Client: A phenylalanine on a helix stands out among the many small and polar residues at this site. The target is a Rap1a immunity protein domain-containing protein from Azonexaceae, and the binder is a 70-residue minibinder.

Target: MKHLACLIALLLASSAHAYSGKELREDCQAAEAFFAQKKHTDPYDSVKSARCISYIAGFADGYAVGDYLSDKVGVKLNAFCLPAEGDMSFRLVRAVQAQLDRQPPNSSANTAATVAAALSNAFPCTETLERKK

Starting binder: SPLEEVLEGMSPEQRENFEILLRIAARRMSPREAYLAFKFFFMNNGLLPKNFEDIASEIFELIAEIRRRQ

Backbone model:
Amino acid sequence: MKHLACLIALLLASSAHAYSGKELREDCQAAEAFFAQKKHTDPYDSVKSARCISYIAGFADGYAVGDYLSDKVGVKLNAFCLPAEGDMSFRLVRAVQAQLDRQPPNSSANTAATVAAALSNAFPCTETLERKK
Amino acid sequence: SPLEEVLEGMSPEQRENFEILLRIAARRMSPREAYLAFKFFFMNNGLLPKNFEDIASEIFELIAEIRRRQ
Repeated sequence: MKHLACLIALLLASSAHAYSGKELREDCQAAEAFFAQKKHTDPYDSVKSARCISYIAGFADGYAVGDYLSDKVGVKLNAFCLPAEGDMSFRLVRAVQAQLDRQPPNSSANTAATVAAALSNAFPCTETLERKK
Repeated sequence: SPLEEVLEGMSPEQRENFEILLRIAARRMSPREAYLAFKFFFMNNGLLPKNFEDIASEIFELIAEIRRRQ
């Protein structure tokens, strides 16, 4: 009984809700409205916009570390290549919005997979763009 | 201070919304999330200062003080 109760408590404690594709869509709609200078006075819109951009930036940072480490063992991922520019926030949000528009509204796609597809479509690597003749 | 100058330029409604954002940031925001939320808030309200980094540093000190008092 004690061991079963402890196991149940551990399972319940681990049921934290992951950032969903629905949440990403709603937050990035707020970010898009911000870039279009709509609905700009509510602090909760600033929170949603920041959450959208922070998720995408965190994904890109994690990928960059993974790509760097893979390259050290001779594996080139080349899933996407971000320009070494200053503020990429607008372009990242536009990429994700375009990907979400290509997906069914009720898609159960993983949120990270959605971002990966968005960045791959919007920021292909130079090697994939070069034409060999 | 750079933050005080921005606060003096706020309407009462803008100041109230800034205080709401401070409370949200103190409870649950990561540093990156808080930085962006305040940057967007100031841009949305036409208040983004030339040197936002100085403002951000002051805001992070306010967040830290609020967290110490809770």

How should I read the results?

Consultant: Every structure and binding effect here is a computed prediction, and only experiments could confirm it. The starting binder has no reliable placement on the target, so we begin without contacts to compare.

Client: The first trial is Phe40Leu, in the binder's third helix. What happens?

Consultant: Predicted binding is about the same. The smaller, nonaromatic leucine rests against target Phe34 and Ser49, but this brings no clear gain, and the starting design remains the current lead.

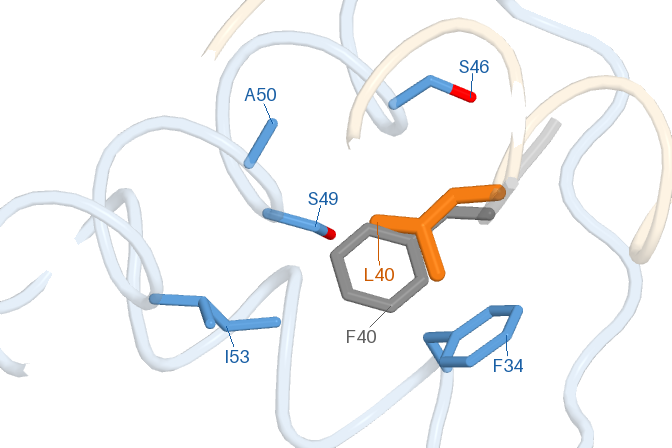
Phe40Leu, with the old side chain in gray, the new one in orange, and target Phe34, Ser46, Ser49, Ala50 and Ile53 in blue. Only one of the repeated predictions is pictured each time, with dashes for its possible hydrogen bonds; a bond that most other predictions lack is treated as absent in the text.

Client: What about Ala37Ile, on the same helix?

Consultant: It is expected to reduce affinity and is dropped. A methyl group becomes a bulky branched side chain, but neither version docks convincingly, so contacts cannot tell us why.

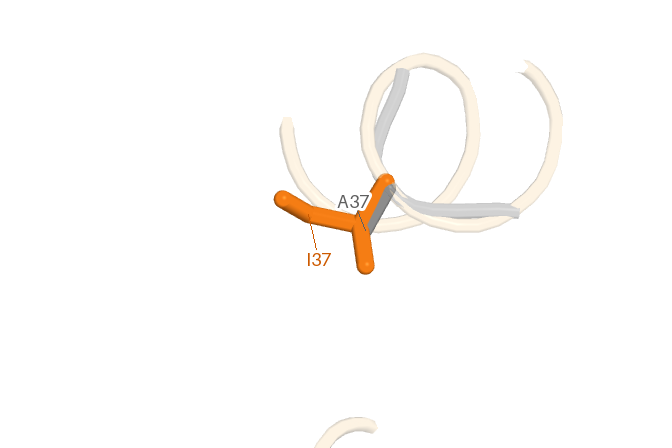
Ala37Ile, with the old binder overlaid on the new pose and no target residue near enough to draw.

Client: And Glu33Ile, one turn earlier?

Consultant: Predicted binding is weaker. The mutation trades a negative charge for a hydrophobic group, and the binder's position stays uncertain, leaving the cause open.

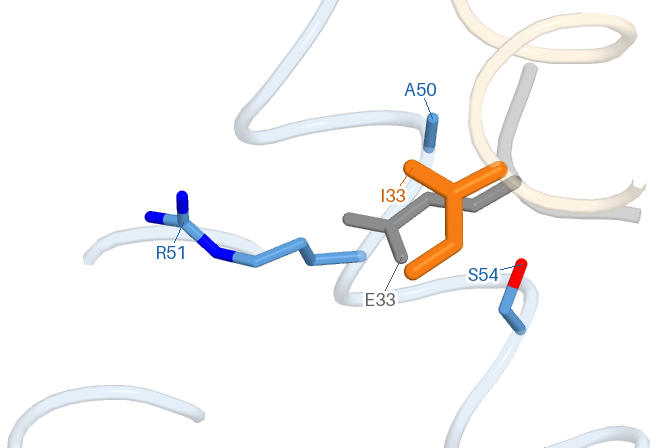
Glu33Ile beside target Ala50, Arg51 and Ser54.

Client: How does Asn44Asp fare, toward the end of that helix?

Consultant: This too is expected to reduce affinity. Aspartate keeps roughly the shape of asparagine while adding a negative charge, but there is no dependable interface in which to interpret that.

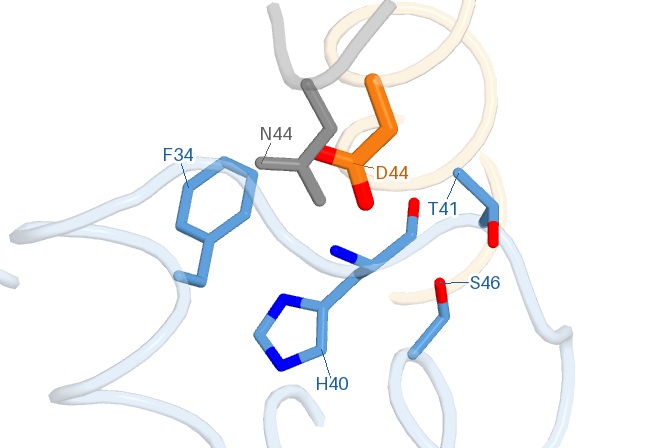
Asn44Asp with target Phe34, His40, Thr41 and Ser46.

Client: What does Phe40Trp do?

Consultant: Predicted binding is weaker, so we keep the starting design. The larger ring may be hard to accommodate, though without a trustworthy pose that is a guess.

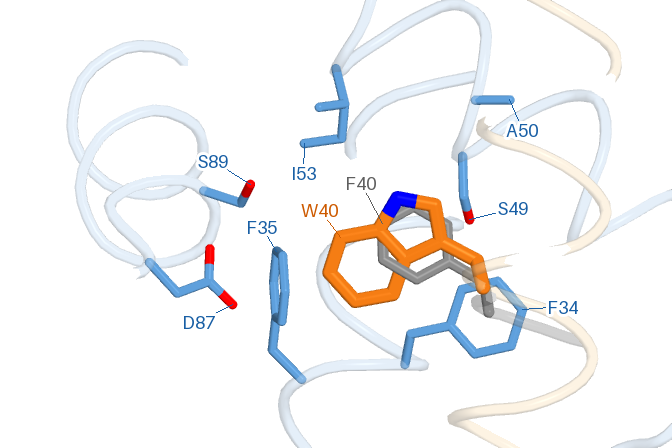
Phe40Trp among target residues including Phe34, Phe35, Ser49 and Ile53.

Client: What comes of Met43Ile, also in the third helix?

Consultant: Predicted binding is far stronger, and this becomes the current lead. The binder now takes a well-defined position, with its Ile43 against target Phe34. Isoleucine is shorter and less flexible than methionine, so it may offer the aromatic ring a firmer hydrophobic surface.

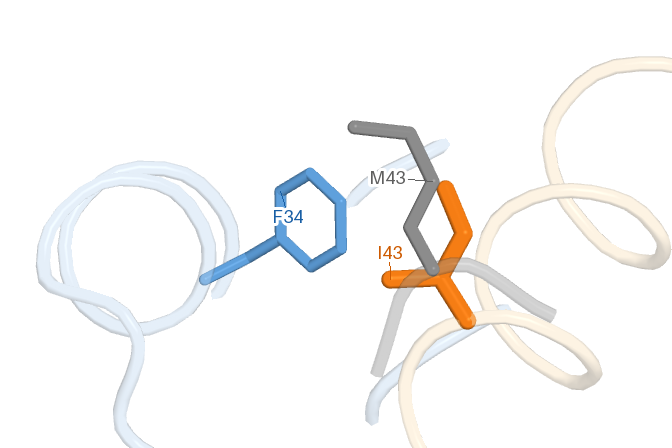
Met43Ile next to target Phe34.

Client: With Ile43 carried forward, what does Glu33Trp do?

Consultant: It is expected to reduce affinity sharply. In the current lead, binder Glu33 lies against target Ala50 and Arg51, whereas the tryptophan variant has no reliable placement. The large ring may crowd that helix, and any attraction between glutamate and the positive arginine would be lost.

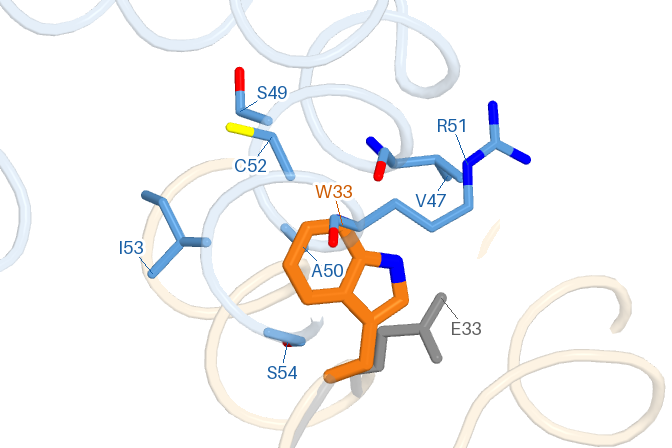
Glu33Trp overlaid on the earlier design's pose, with target residues including Val47, Ala50, Arg51 and Ser54.

Client: And Phe41Leu, further along the third helix?

Consultant: Predicted binding is far weaker. Both residues touch target Pro43 and hydrogen-bond through their backbone to target Ser46, so the contacts do not explain the loss. Aromatic faces often stack well on proline rings, and leucine may be a poor substitute for that reason.

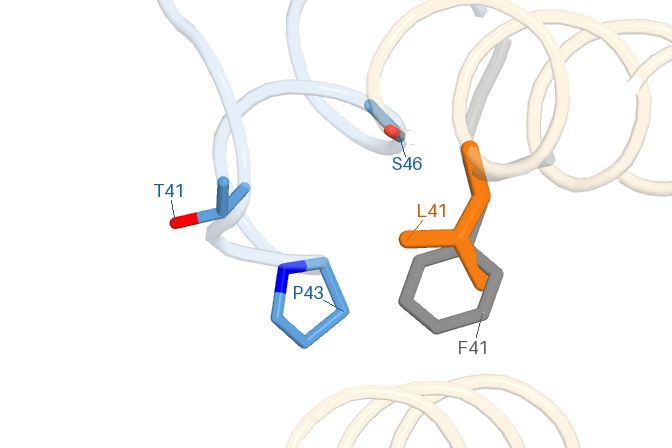
Phe41Leu with target Thr41, Pro43 and Ser46.

Client: What happens when Phe40Leu is tried with Ile43 present?

Consultant: Expected affinity is essentially unchanged, and the mutation is not kept. Binder Phe40 reaches target Phe34, Ser46, Ser49, Ala50 and Ile53, while leucine retains only Phe34 and Ser49. Binder Asn44 also loses contact with target Phe34. This suggests that much of the ring's wider reach is dispensable.

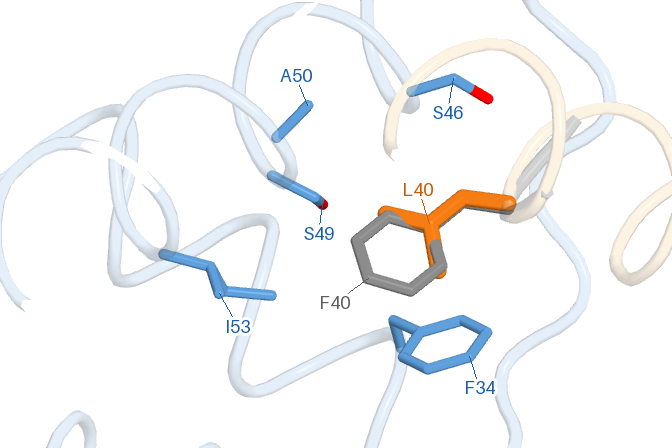
Phe40Leu beside target Phe34, Ser46, Ser49, Ala50 and Ile53.

Client: How about Ala37Leu?

Consultant: Predicted binding is much weaker. Binder Ala37 just grazes target Ser46, Val47 and Ala50, and with leucine the complex is no longer well defined. Such light contact can look like room to grow, but the helices probably approach too closely for a larger side chain. That would also fit the earlier isoleucine result here.

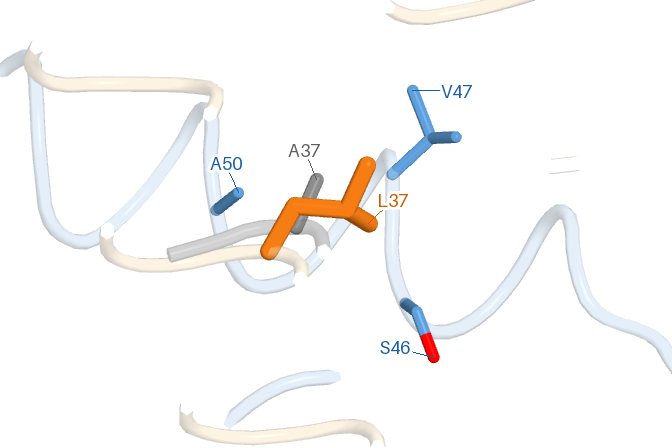
Ala37Leu with target Ser46, Val47 and Ala50.

Client: What is the effect of Phe40Tyr?

Consultant: Predicted binding holds about level, so the current lead stays. Tyrosine keeps the contacts with target Phe34, Ser49, Ala50 and Ile53 and loses the one with Ser46. Its hydroxyl appears to be tolerated without finding a hydrogen-bond partner on the target.

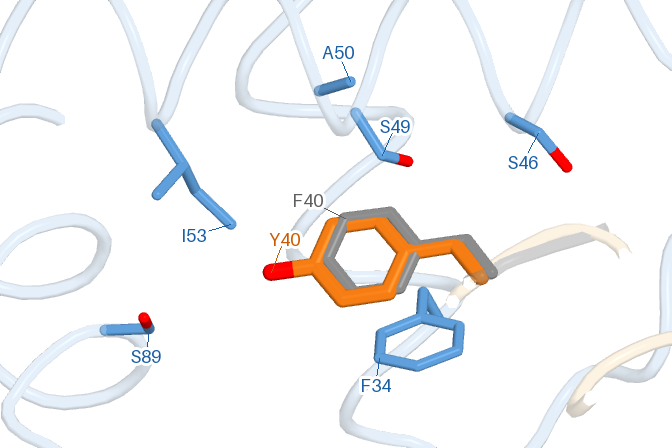
Phe40Tyr among target Phe34, Ser46, Ser49, Ala50, Ile53 and Ser89.

Client: And the same substitution next door, Phe41Tyr?

Consultant: It is expected to enhance affinity and joins Ile43 in the current lead. Tyrosine preserves the packing against target Pro43 and the backbone hydrogen bond to target Ser46, while binder Ile20 loses touch with Pro43. No new contact accounts for the gain. One possibility, consistent with the leucine result, is that proline favors an aromatic partner and the more electron-rich tyrosine ring suits it better.

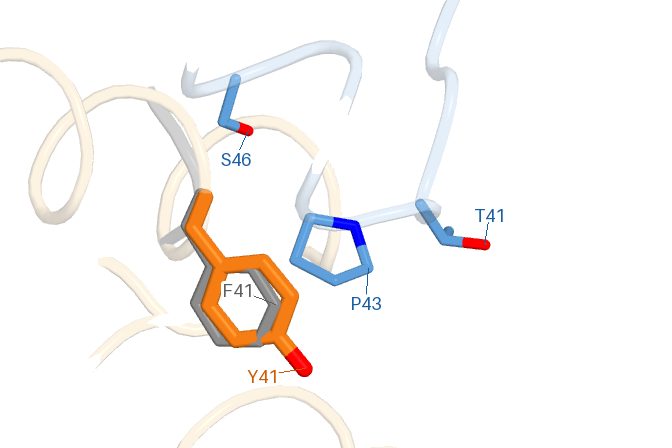
Phe41Tyr beside target Thr41, Pro43 and Ser46.

Client: Starting from Met43Ile+Phe41Tyr, what does Glu33Asp give?

Consultant: Much weaker predicted binding. Glutamate's packing against target Ala50 and Arg51 gives way to an uncertain pose. Aspartate has the same charge but is one methylene shorter and less comfortable in a helix. Taken with the isoleucine and tryptophan trials, this suggests that the position needs glutamate's slender reach, and that charge alone is insufficient.

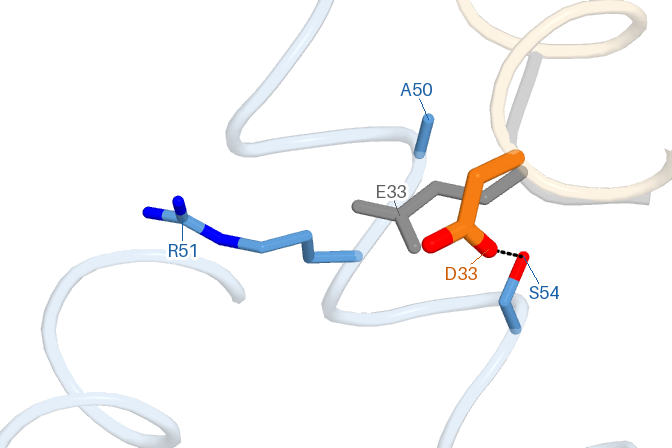
Glu33Asp with target Ala50, Arg51 and Ser54.

Client: How does Asn44Gln turn out?

Consultant: It is expected to reduce affinity greatly. Binder Asn44 sits against target Phe34 and His40, with hydrogen bonds to the His40 backbone and to Ser46. Glutamine carries the same amide one carbon further out, and the binder can no longer be placed with confidence. Hydrogen bonds depend on distance and direction, so the extra length may misplace the amide. The aspartate tried earlier has the length of asparagine but lacks its donor group.

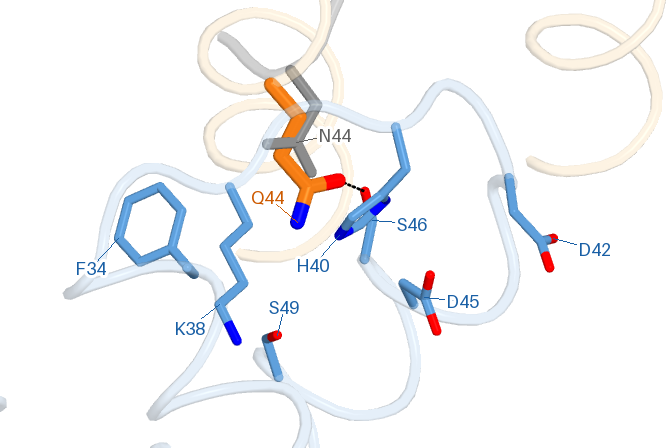
Asn44Gln among target residues including Phe34, His40, Asp42 and Ser46.

Client: What about Arg32Gln, near the start of the third helix?

Consultant: Predicted binding is far weaker, and arginine stays. Binder Arg32 runs along target Ser54 and Ala57 and forms a salt bridge with target Asp61, while the glutamine variant finds no convincing position. A shorter, neutral side chain cannot make that charge pair, which is the likely cause.

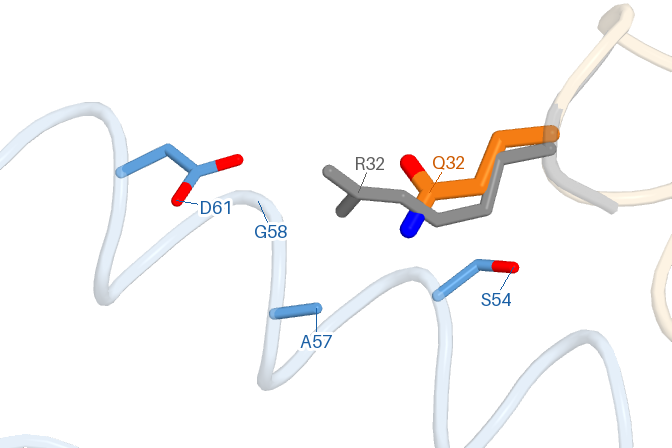
Arg32Gln with target Ser54, Ala57, Gly58 and Asp61.

Client: What happens with Phe40Ile?

Consultant: Predicted binding is stronger, and the mutation enters the current lead. Isoleucine keeps target Phe34, Ser46 and Ser49 while giving up Ala50 and Ile53. Elsewhere, binder Ile20 regains target Pro43, and binder Asn44 picks up target Lys39 but loses its Phe34 contact and its hydrogen bond to Ser46. Since leucine is the same size and makes little difference, isoleucine's branching near the backbone may be what lets the interface settle more favorably.

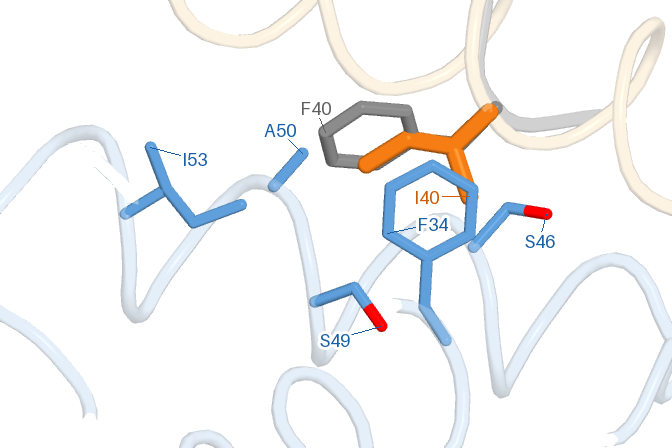
Phe40Ile beside target Phe34, Ser46, Ser49, Ala50 and Ile53.

Client: And Leu21Ile, in the binder's second helix?

Consultant: Expected affinity hardly moves, so leucine is retained. Leu21 only brushes target Pro43 and Val47, and isoleucine meets both more fully. Closer contact between these hydrophobic groups brings no evident predicted benefit.

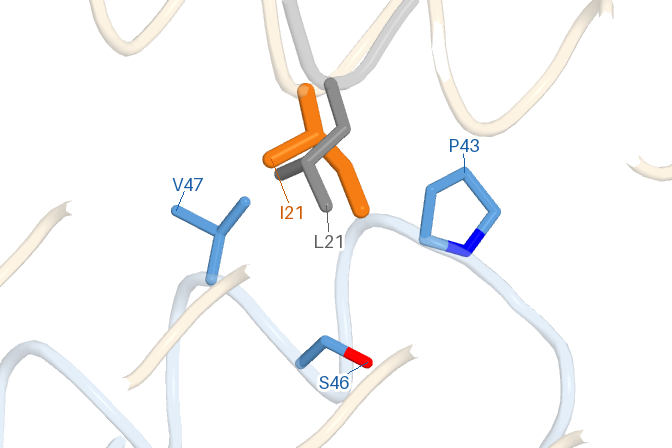
Leu21Ile with target Pro43, Ser46 and Val47.

Client: Which design comes out best overall?

Consultant: The one carrying Phe40Ile+Phe41Tyr+Met43Ile. Its predicted binding is far stronger than that of the starting design, and its interface is modelled with confidence.

Final binder: SPLEEVLEGMSPEQRENFEILLRIAARRMSPREAYLAFKIYFINNGLLPKNFEDIASEIFELIAEIRRRQ

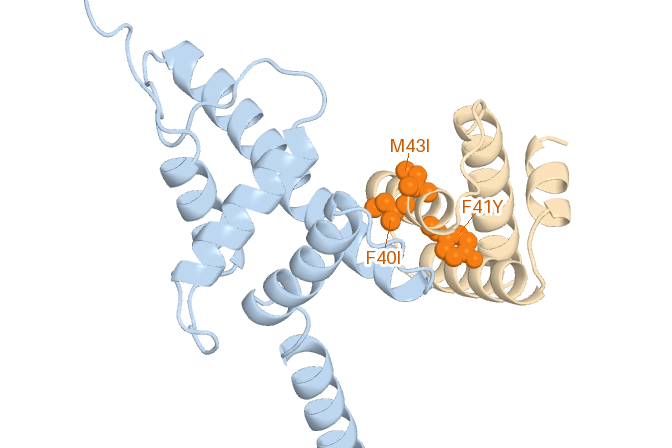
The whole final complex, with the target in pale blue, the binder in pale orange, and the side chains that differ from the start as orange spheres.

Client: So what does this target want from a binder?

Consultant: The predictions favor a helix that presents compact, branched hydrophobic side chains to target Phe34, as binder Ile40 and Ile43 do. Beside them, binder position 41 needs an aromatic ring against target Pro43, with tyrosine preferred, while its backbone hydrogen-bonds to target Ser46.

At the ends of that helix, they favor polar side chains of a particular length. Binder Arg32 pairs with target Asp61, binder Glu33 lies on target Ala50 and Arg51, and binder Asn44 hydrogen-bonds to the backbone of target His40. Between them, binder position 37 does best as a small alanine.

Other contacts complete the modelled interface, although no trial tests them. Binder Asn17, Ile20, Ile24 and Met29 cover the target patch formed by Pro43, Tyr44 and Val47. Binder Leu36 meets target Ala50 and Ile53, and binder Asn45 touches target Thr41.

On the binder, the predictions argue against bulk at 37, tryptophan at 40 and leucine at 41. They also disfavor every replacement tried at 32, 33 and 44, even those that change a side chain's length by a single carbon.